Shaping a minibinder against a bacterial nucleotidyltransferase domain

A phenylalanine on a loop, with a second phenylalanine next to it, marked the site for a 71-residue minibinder. The target was a bacterial polymerase beta nucleotidyltransferase domain-containing protein.

Target sequence: MEEFYHNLITEKSFQTLQDIRKKLDFILIGGWAVFLYTKSLKSKDIDIIVDFNVLEKIRLKFDLKKNERLKKYEIKIENTDIDIYVPFFSELGLPVEAIKSSVVSLEGFNVPSIEALLLLKLFAYSERKGTLKGKKDIIDIFSLLQTRSINWQEYKGIVKKYNFKAQSKELESILKTQRQVKELGLLSHKFSQLKKEVLEGLSTGSFDKQT

Starting binder: DLVAVLSAKAARQFAQFAAAVGRDDPPDDGDDGSEPPKFVRNADGSYTVTASTKRNKRLLRQFLRNLAKQQ

Co-folded model of the target and the binder:
Amino acid sequence: MEEFYHNLITEKSFQTLQDIRKKLDFILIGGWAVFLYTKSLKSKDIDIIVDFNVLEKIRLKFDLKKNERLKKYEIKIENTDIDIYVPFFSELGLPVEAIKSSVVSLEGFNVPSIEALLLLKLFAYSERKGTLKGKKDIIDIFSLLQTRSINWQEYKGIVKKYNFKAQSKELESILKTQRQVKELGLLSHKFSQLKKEVLEGLSTGSFDKQT
Amino acid sequence: DLVAVLSAKAARQFAQFAAAVGRDDPPDDGDDGSEPPKFVRNADGSYTVTASTKRNKRLLRQFLRNLAKQQ
């Protein structure tokens, strides 16, 4: 019964996401962006980055609420929460300009590169570890890792350029302490193999590359 | 007063940021908090931006912190 209500909520969230894609120009981040790369966990909430002109369009049409503490804006459409992030106000761990420079098209959405998205998730996790949201962040992080699509040189390039060392150290800490991710079927040997591959990627993808 | 020298691009970005994000701030303390930041174009094409109100100082500080992260 609870699984049925969860599916209804995520189906409604995805329908809302498709509707706003037709009307608004945005970069999709958060759980739905992870789902587009991984097809693992669907999301209840929608997380988007918009430019100031789009924020003003949203303000005119919706009850736009500013969250000063979390440095975001919020609207609700038919019981779906939409978090809205903007340049120079929002704190996502990467500057919005860095996220914009990484954008690719995936299933009709503009999303960050998988490397940038991983770093955004690591920042979110560092802010809320020990919570239910933090547990979901762990699942999202490993769902991205298990795609085996991360270019570790690109990842390290972003870390160096934007001084993202603390979040990269967080990834190493997660790899040392996490034992399994049963939601993804990452048990025993499968988990250990993925962990080994990620640690090797982190160690071999040097910024200090010979020309 | 809080004063910054910004490139033409950064000054335009600050003007857009202040207009969009500062819109929802209530007037503080009854002072002239509604006065916009002052922009003076320099000979080299940069802008000297002056924030004199409490609200505009907060916005300029917030903008500068975030701009620095892009370096």

All structures and binding changes described here were computed predictions, not measurements. Each mutant was made from, and compared with, the best design so far, called the parent.

In the starting model, the binder's first helix placed F17 against target F52, F88 and F89, while binder R23, D24 and D25 formed salt bridges with target E56, R59 and K66, respectively. The second helix brought F63, N66 and L67 against target F88.

The first mutant, A20P/R23L, was predicted to impair binding severely, and no reliable complex emerged. In the parent, binder A20 lay against target F52 and hydrogen bonded through its backbone to target R59. Proline may have distorted the helix there, and leucine could not replace the salt bridge to target E56.

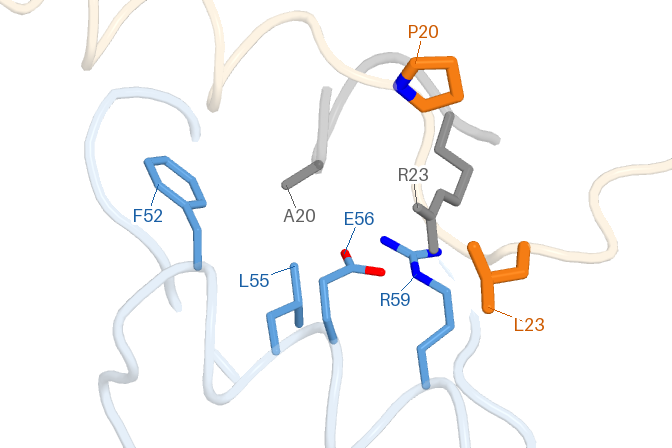
A20P/R23L overlaid on the parent's pose, with old side chains in gray, new ones in orange, and target F52, L55, E56 and R59 in blue. Only one of the repeated predictions is pictured each time, with dashes for its possible hydrogen bonds; a bond that most other predictions lack is treated as absent in the text.

After F17W/Q62E/N66D, the binder was expected to hold the target far more loosely, and its placement became uncertain. Tryptophan may have crowded the three target phenylalanines around binder F17. The two new acids also stood near target F88, whose backbone had hydrogen bonded to binder N66.

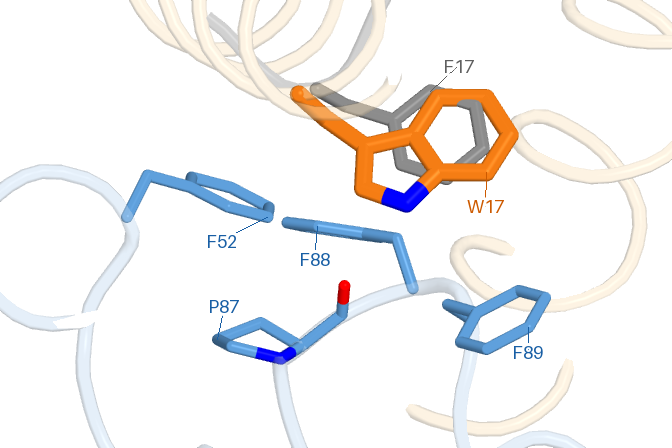
F17W overlaid on the parent's pose beside target F52, F88 and F89.

Introducing K9E/N66Q raised predicted binding, and this mutant became the parent. Binder position 9 made no lasting contact in either form. The longer Q66 still touched target F88 but gave up the hydrogen bond to its backbone, while binder Q62 gained one and L67 lost contact. These exchanges did not clearly explain the gain.

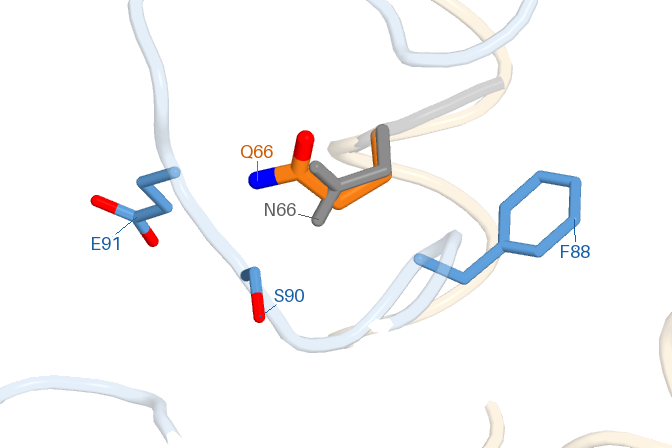
N66Q beside target F88, S90 and E91.

For R23Y/P37A/Q70L, the modelled interface bound about as well as before, and the parent was kept. Binder L70 reached target F88 and E97 as well as P95, which glutamine had touched. Binder Y23 stayed against target R59 but lacked the salt bridge to E56, and loop position 37 made no steady contact. Gain and loss may have cancelled.

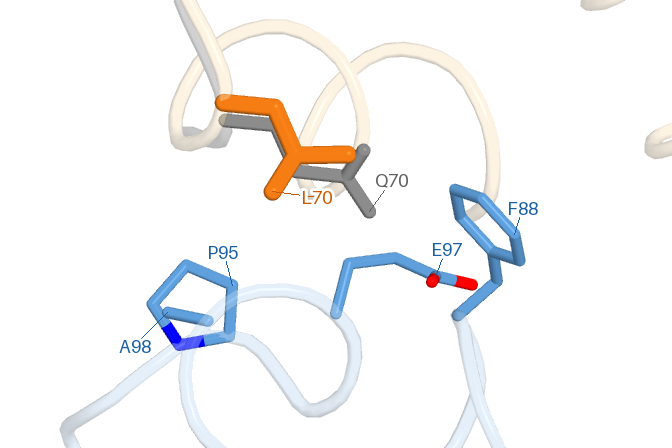
Q70L beside target F88, P95, E97 and A98.

Q13R/R23Y/Q70L appeared in the model to enhance binding, and all three substitutions were carried forward. Binder Q13, in the first helix, had simply rested on target F88. Arginine added packing against target F52 and salt bridges to D51 and E97, despite the nearby positive charge of K100. Binder Y23 and L70 behaved as in the preceding mutant, and L67 regained target F88. The comparison pointed to R13 as the likely source of the gain, although the two mutants also differed at position 37.

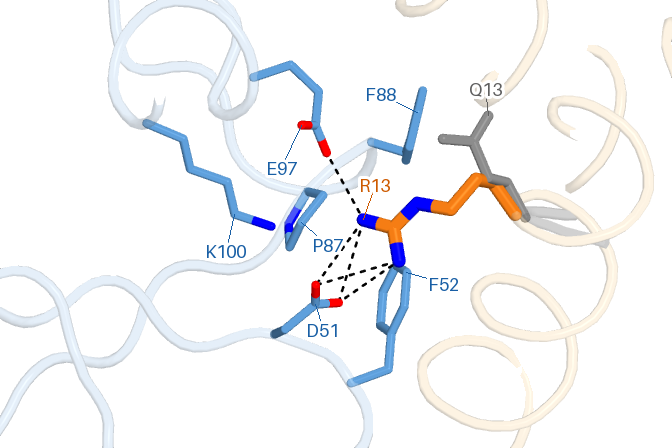
Q13R among target D51, F52, F88, E97 and K100.

After D24W/Q62V, the predicted hold was far looser than the parent's, with no dependable binding mode. Binder D24 had paired with target R59, and binder Q62 had hydrogen bonded to the backbone of target F88. Hydrophobic replacements probably forfeited both polar links.

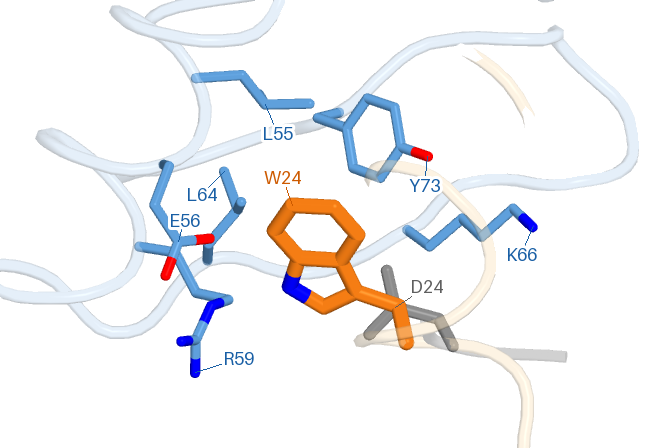
D24W overlaid on the parent's pose near target R59, K66 and Y73.

Introducing A20L/V21E sharply lowered computed binding, even though it added contacts. Binder E21 gained a salt bridge to target K66 and a hydrogen bond to Y73. Binder L20 reached target E56 but lost the backbone hydrogen bond to R59, and on the other helix L67 and L70 left target F88. The larger side chains may have shifted the whole binder, so that local gains cost packing elsewhere.

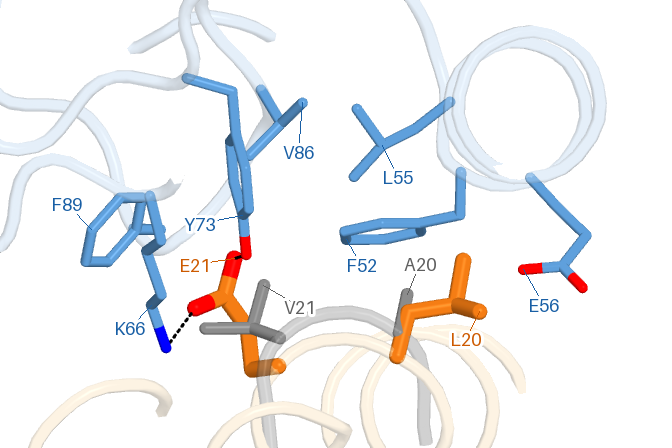
A20L/V21E among target F52, E56, K66, Y73 and F89.

For Y23D/D31S/L70Q, the interface was predicted to bind far worse, and the binder could not be placed reliably. Glutamine removed the leucine that had covered target F88, P95 and E97. Aspartate at binder position 23 might have attracted target R59, but offered less packing surface than tyrosine. Binder D31, in a loop, had made no steady contact.

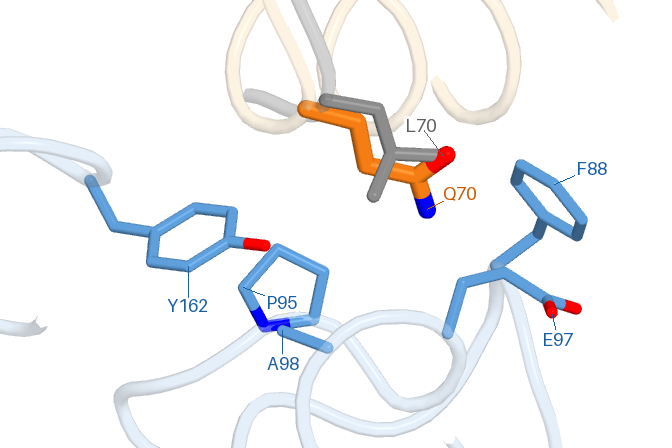
L70Q overlaid on the parent's pose near target F88, P95 and E97.

When A20N/Q62M/K69N was modelled, it appeared to impair binding greatly and gave no trustworthy complex. Asparagine put a polar amide where alanine had met target F52, and methionine lacked the amide with which binder Q62 could bond to the target backbone. Either could have mattered, whereas binder K69 had only grazed target P95 and Y162.

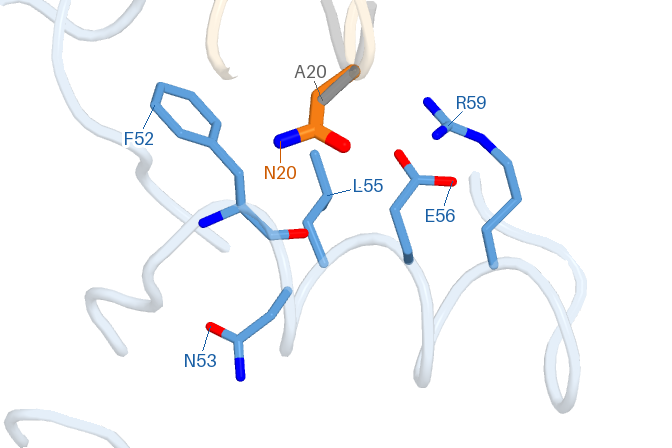
A20N overlaid on the parent's pose near target F52, L55, E56 and R59.

After F17W/L67M, the expected grip was far weaker, and the binder found no settled position. Both original residues had touched target F88. This second setback with tryptophan suggested crowding at binder position 17, though neither mutant tested it alone.

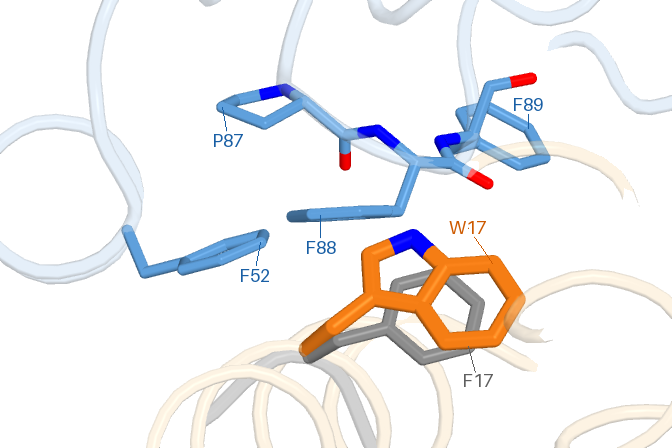
F17W superimposed on the parent's pose among target F52, P87, F88 and F89.

Introducing F17L/L67F also lowered predicted binding steeply and left the complex uncertain. The swap preserved the binder's composition but moved an aromatic ring from the first helix to the second. Hydrophobicity alone was apparently insufficient, and the shape at each position probably mattered.

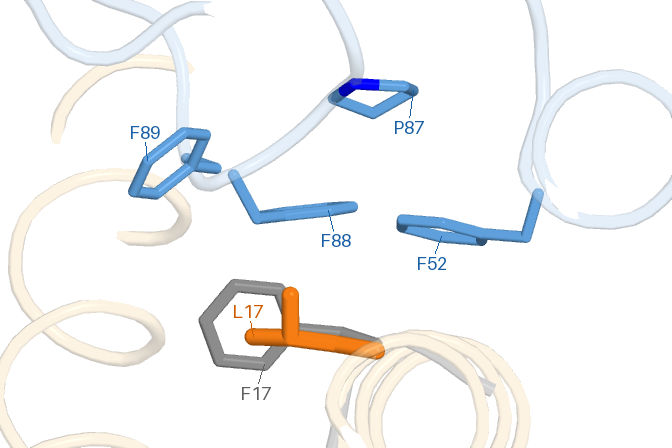
F17L overlaid on the parent's pose beside target F52, F88 and F89.

For A20V/K69R, the computed interface bound better, and this mutant became the parent. Binder V20 kept alanine's contacts and added packing against target L55 and E56. Unlike the earlier leucine, it preserved the backbone hydrogen bond to target R59. Where lysine had scarcely reached the target, R69 lay on target P95 and hydrogen bonded to the backbones of G93 and Y162, a task suited to its broad guanidinium group. Binder Q66 also gained a bond to the backbone of target S90, while binder R13 and L67 left target F88. Either substitution, or both, could have supplied the gain.

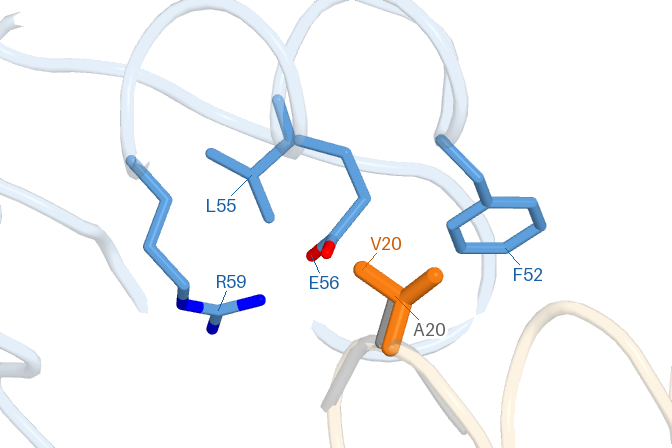
A20V beside target F52, L55, E56 and R59.

R13W/F17V/V20I appeared in the model to impair binding severely, with no credible placement. Tryptophan could not form salt bridges with target D51 and E97, and valine removed the ring at binder position 17. Amid such changes, the effect of the small enlargement at position 20 could not be read.

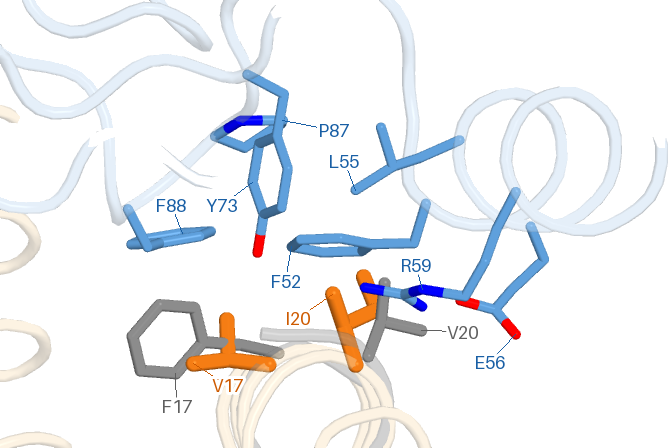
F17V and V20I overlaid on the parent's pose near target F52, L55, E56 and F88.

After the double reversion R13Q/L70Q, the binder was predicted to hold on far more loosely. Binder Q13 returned to target F88 without the salt bridges, while binder Q70 kept target P95 and E97 but lost F88 and A98. Binder Q66 and R69 also lost their bonds to target S90 and Y162, respectively, suggesting that the replaced residues had helped seat the second helix.

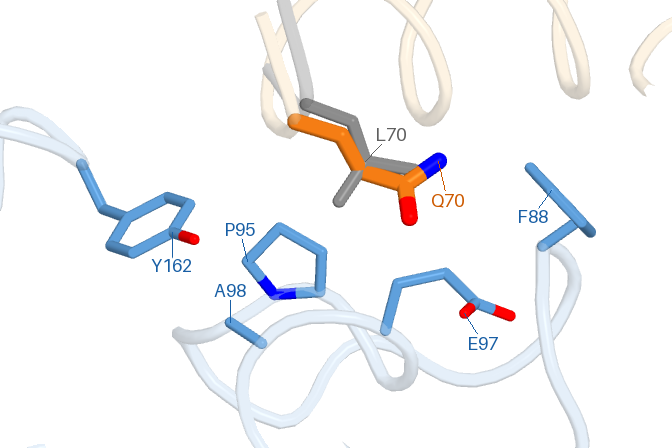
L70Q beside target F88, P95, E97 and A98.

Introducing F17E/L70R greatly lowered expected binding, and no convincing complex formed. Both substitutions put charges where hydrophobic side chains had met target F88 and its neighbours. The cost of stripping water from those charges probably outweighed any attraction between binder R70 and target E97.

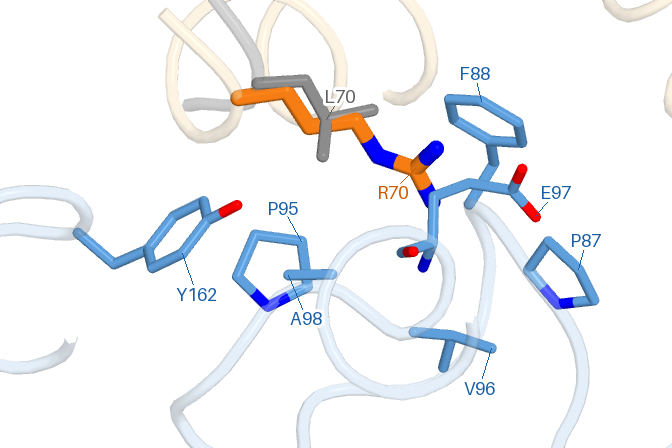
L70R overlaid on the parent's pose near target F88, P95, E97 and A98.

For F17Y/F63Y/Q66N, the modelled interface bound worse. Both tyrosines kept the aromatic contacts of the phenylalanines they replaced. Binder N66 bonded to the backbone of target F88 instead of S90, and binder L70 lost target F88. The added hydroxyls or the shorter amide side chain may have disturbed the fit.

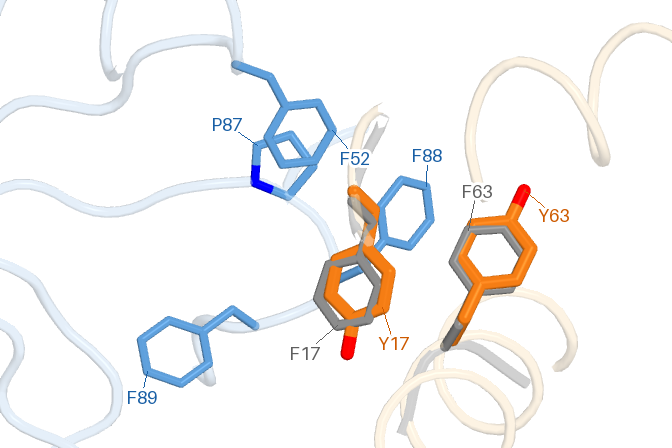
F17Y and F63Y beside target F52, F88 and F89.

R13Q/Y23K was modelled and appeared to impair binding. Binder K23 restored a salt bridge to target E56, but sat near the like charge of R59. Binder Q13 again lacked the bridges to target D51 and E97, and contacts with target L55 and S90 disappeared. The result was consistent with a useful role for R13.

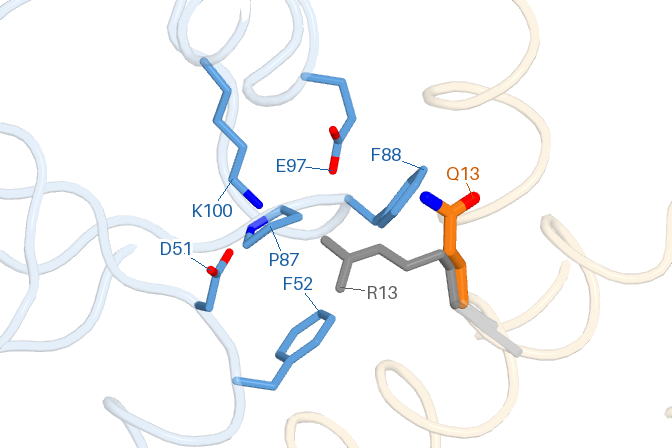
R13Q among target D51, F52, F88 and E97.

After Q16M/D25N, the predicted hold was far looser than the parent's. Binder M16 lay against target F52 as glutamine had, but the neutral N25 only brushed target K66. The lost salt bridge from the binder's loop was the clearest change, although methionine could have contributed.

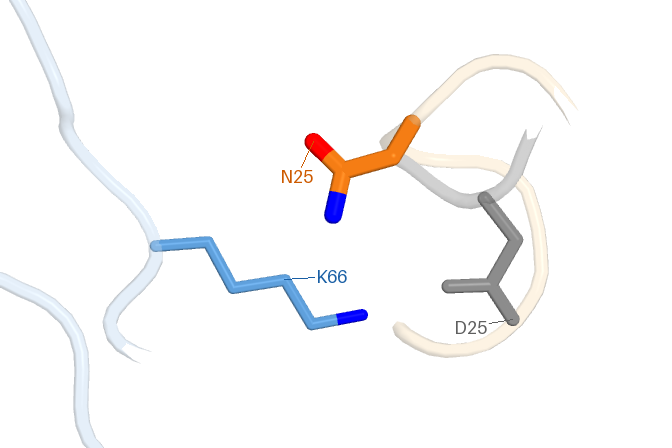
D25N beside target K66.

The best design therefore carried K9E/Q13R/A20V/R23Y/N66Q/K69R/Q70L. It was predicted to bind far better than the starting binder, and its interface was modelled with confidence.

Final binder: DLVAVLSAEAARRFAQFAAVVGYDDPPDDGDDGSEPPKFVRNADGSYTVTASTKRNKRLLRQFLRQLARLQ

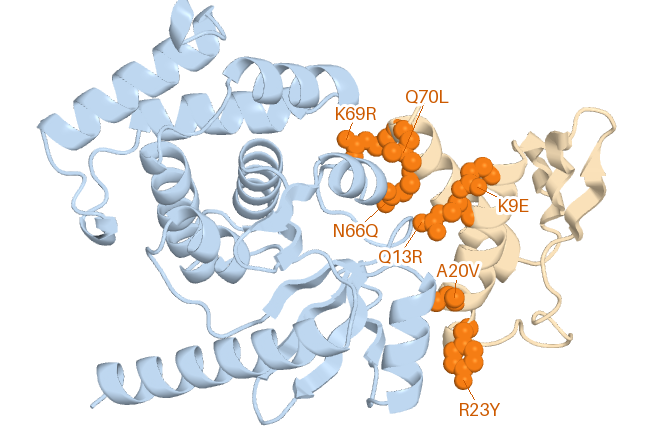
The final complex, with the target in pale blue, the binder in pale orange and side chains that differ from the start as orange spheres.

Overall, the predictions favored a fitted hydrophobic core around target F52, F88 and F89. The binder supplied it with phenylalanines at 17 and 63, a compact valine at 20 against target F52 and L55, valine at 21 on target F89, and leucine at 70 spanning target F88, P95 and A98. Around this core, they favored arginine at 13 for target D51 and E97, and aspartates at 24 and 25 for target R59 and K66. Long hydrogen-bonding side chains, binder Q62, Q66 and R69, engaged the target's backbone.

The predictions disfavored mutants that resized or charged binder F17, put proline or a polar residue at 20, made 70 polar, or removed the salt bridges at 13, 24 and 25. Because substitutions came in groups, these preferences were best supported where they recurred, at binder positions 13, 17 and 70.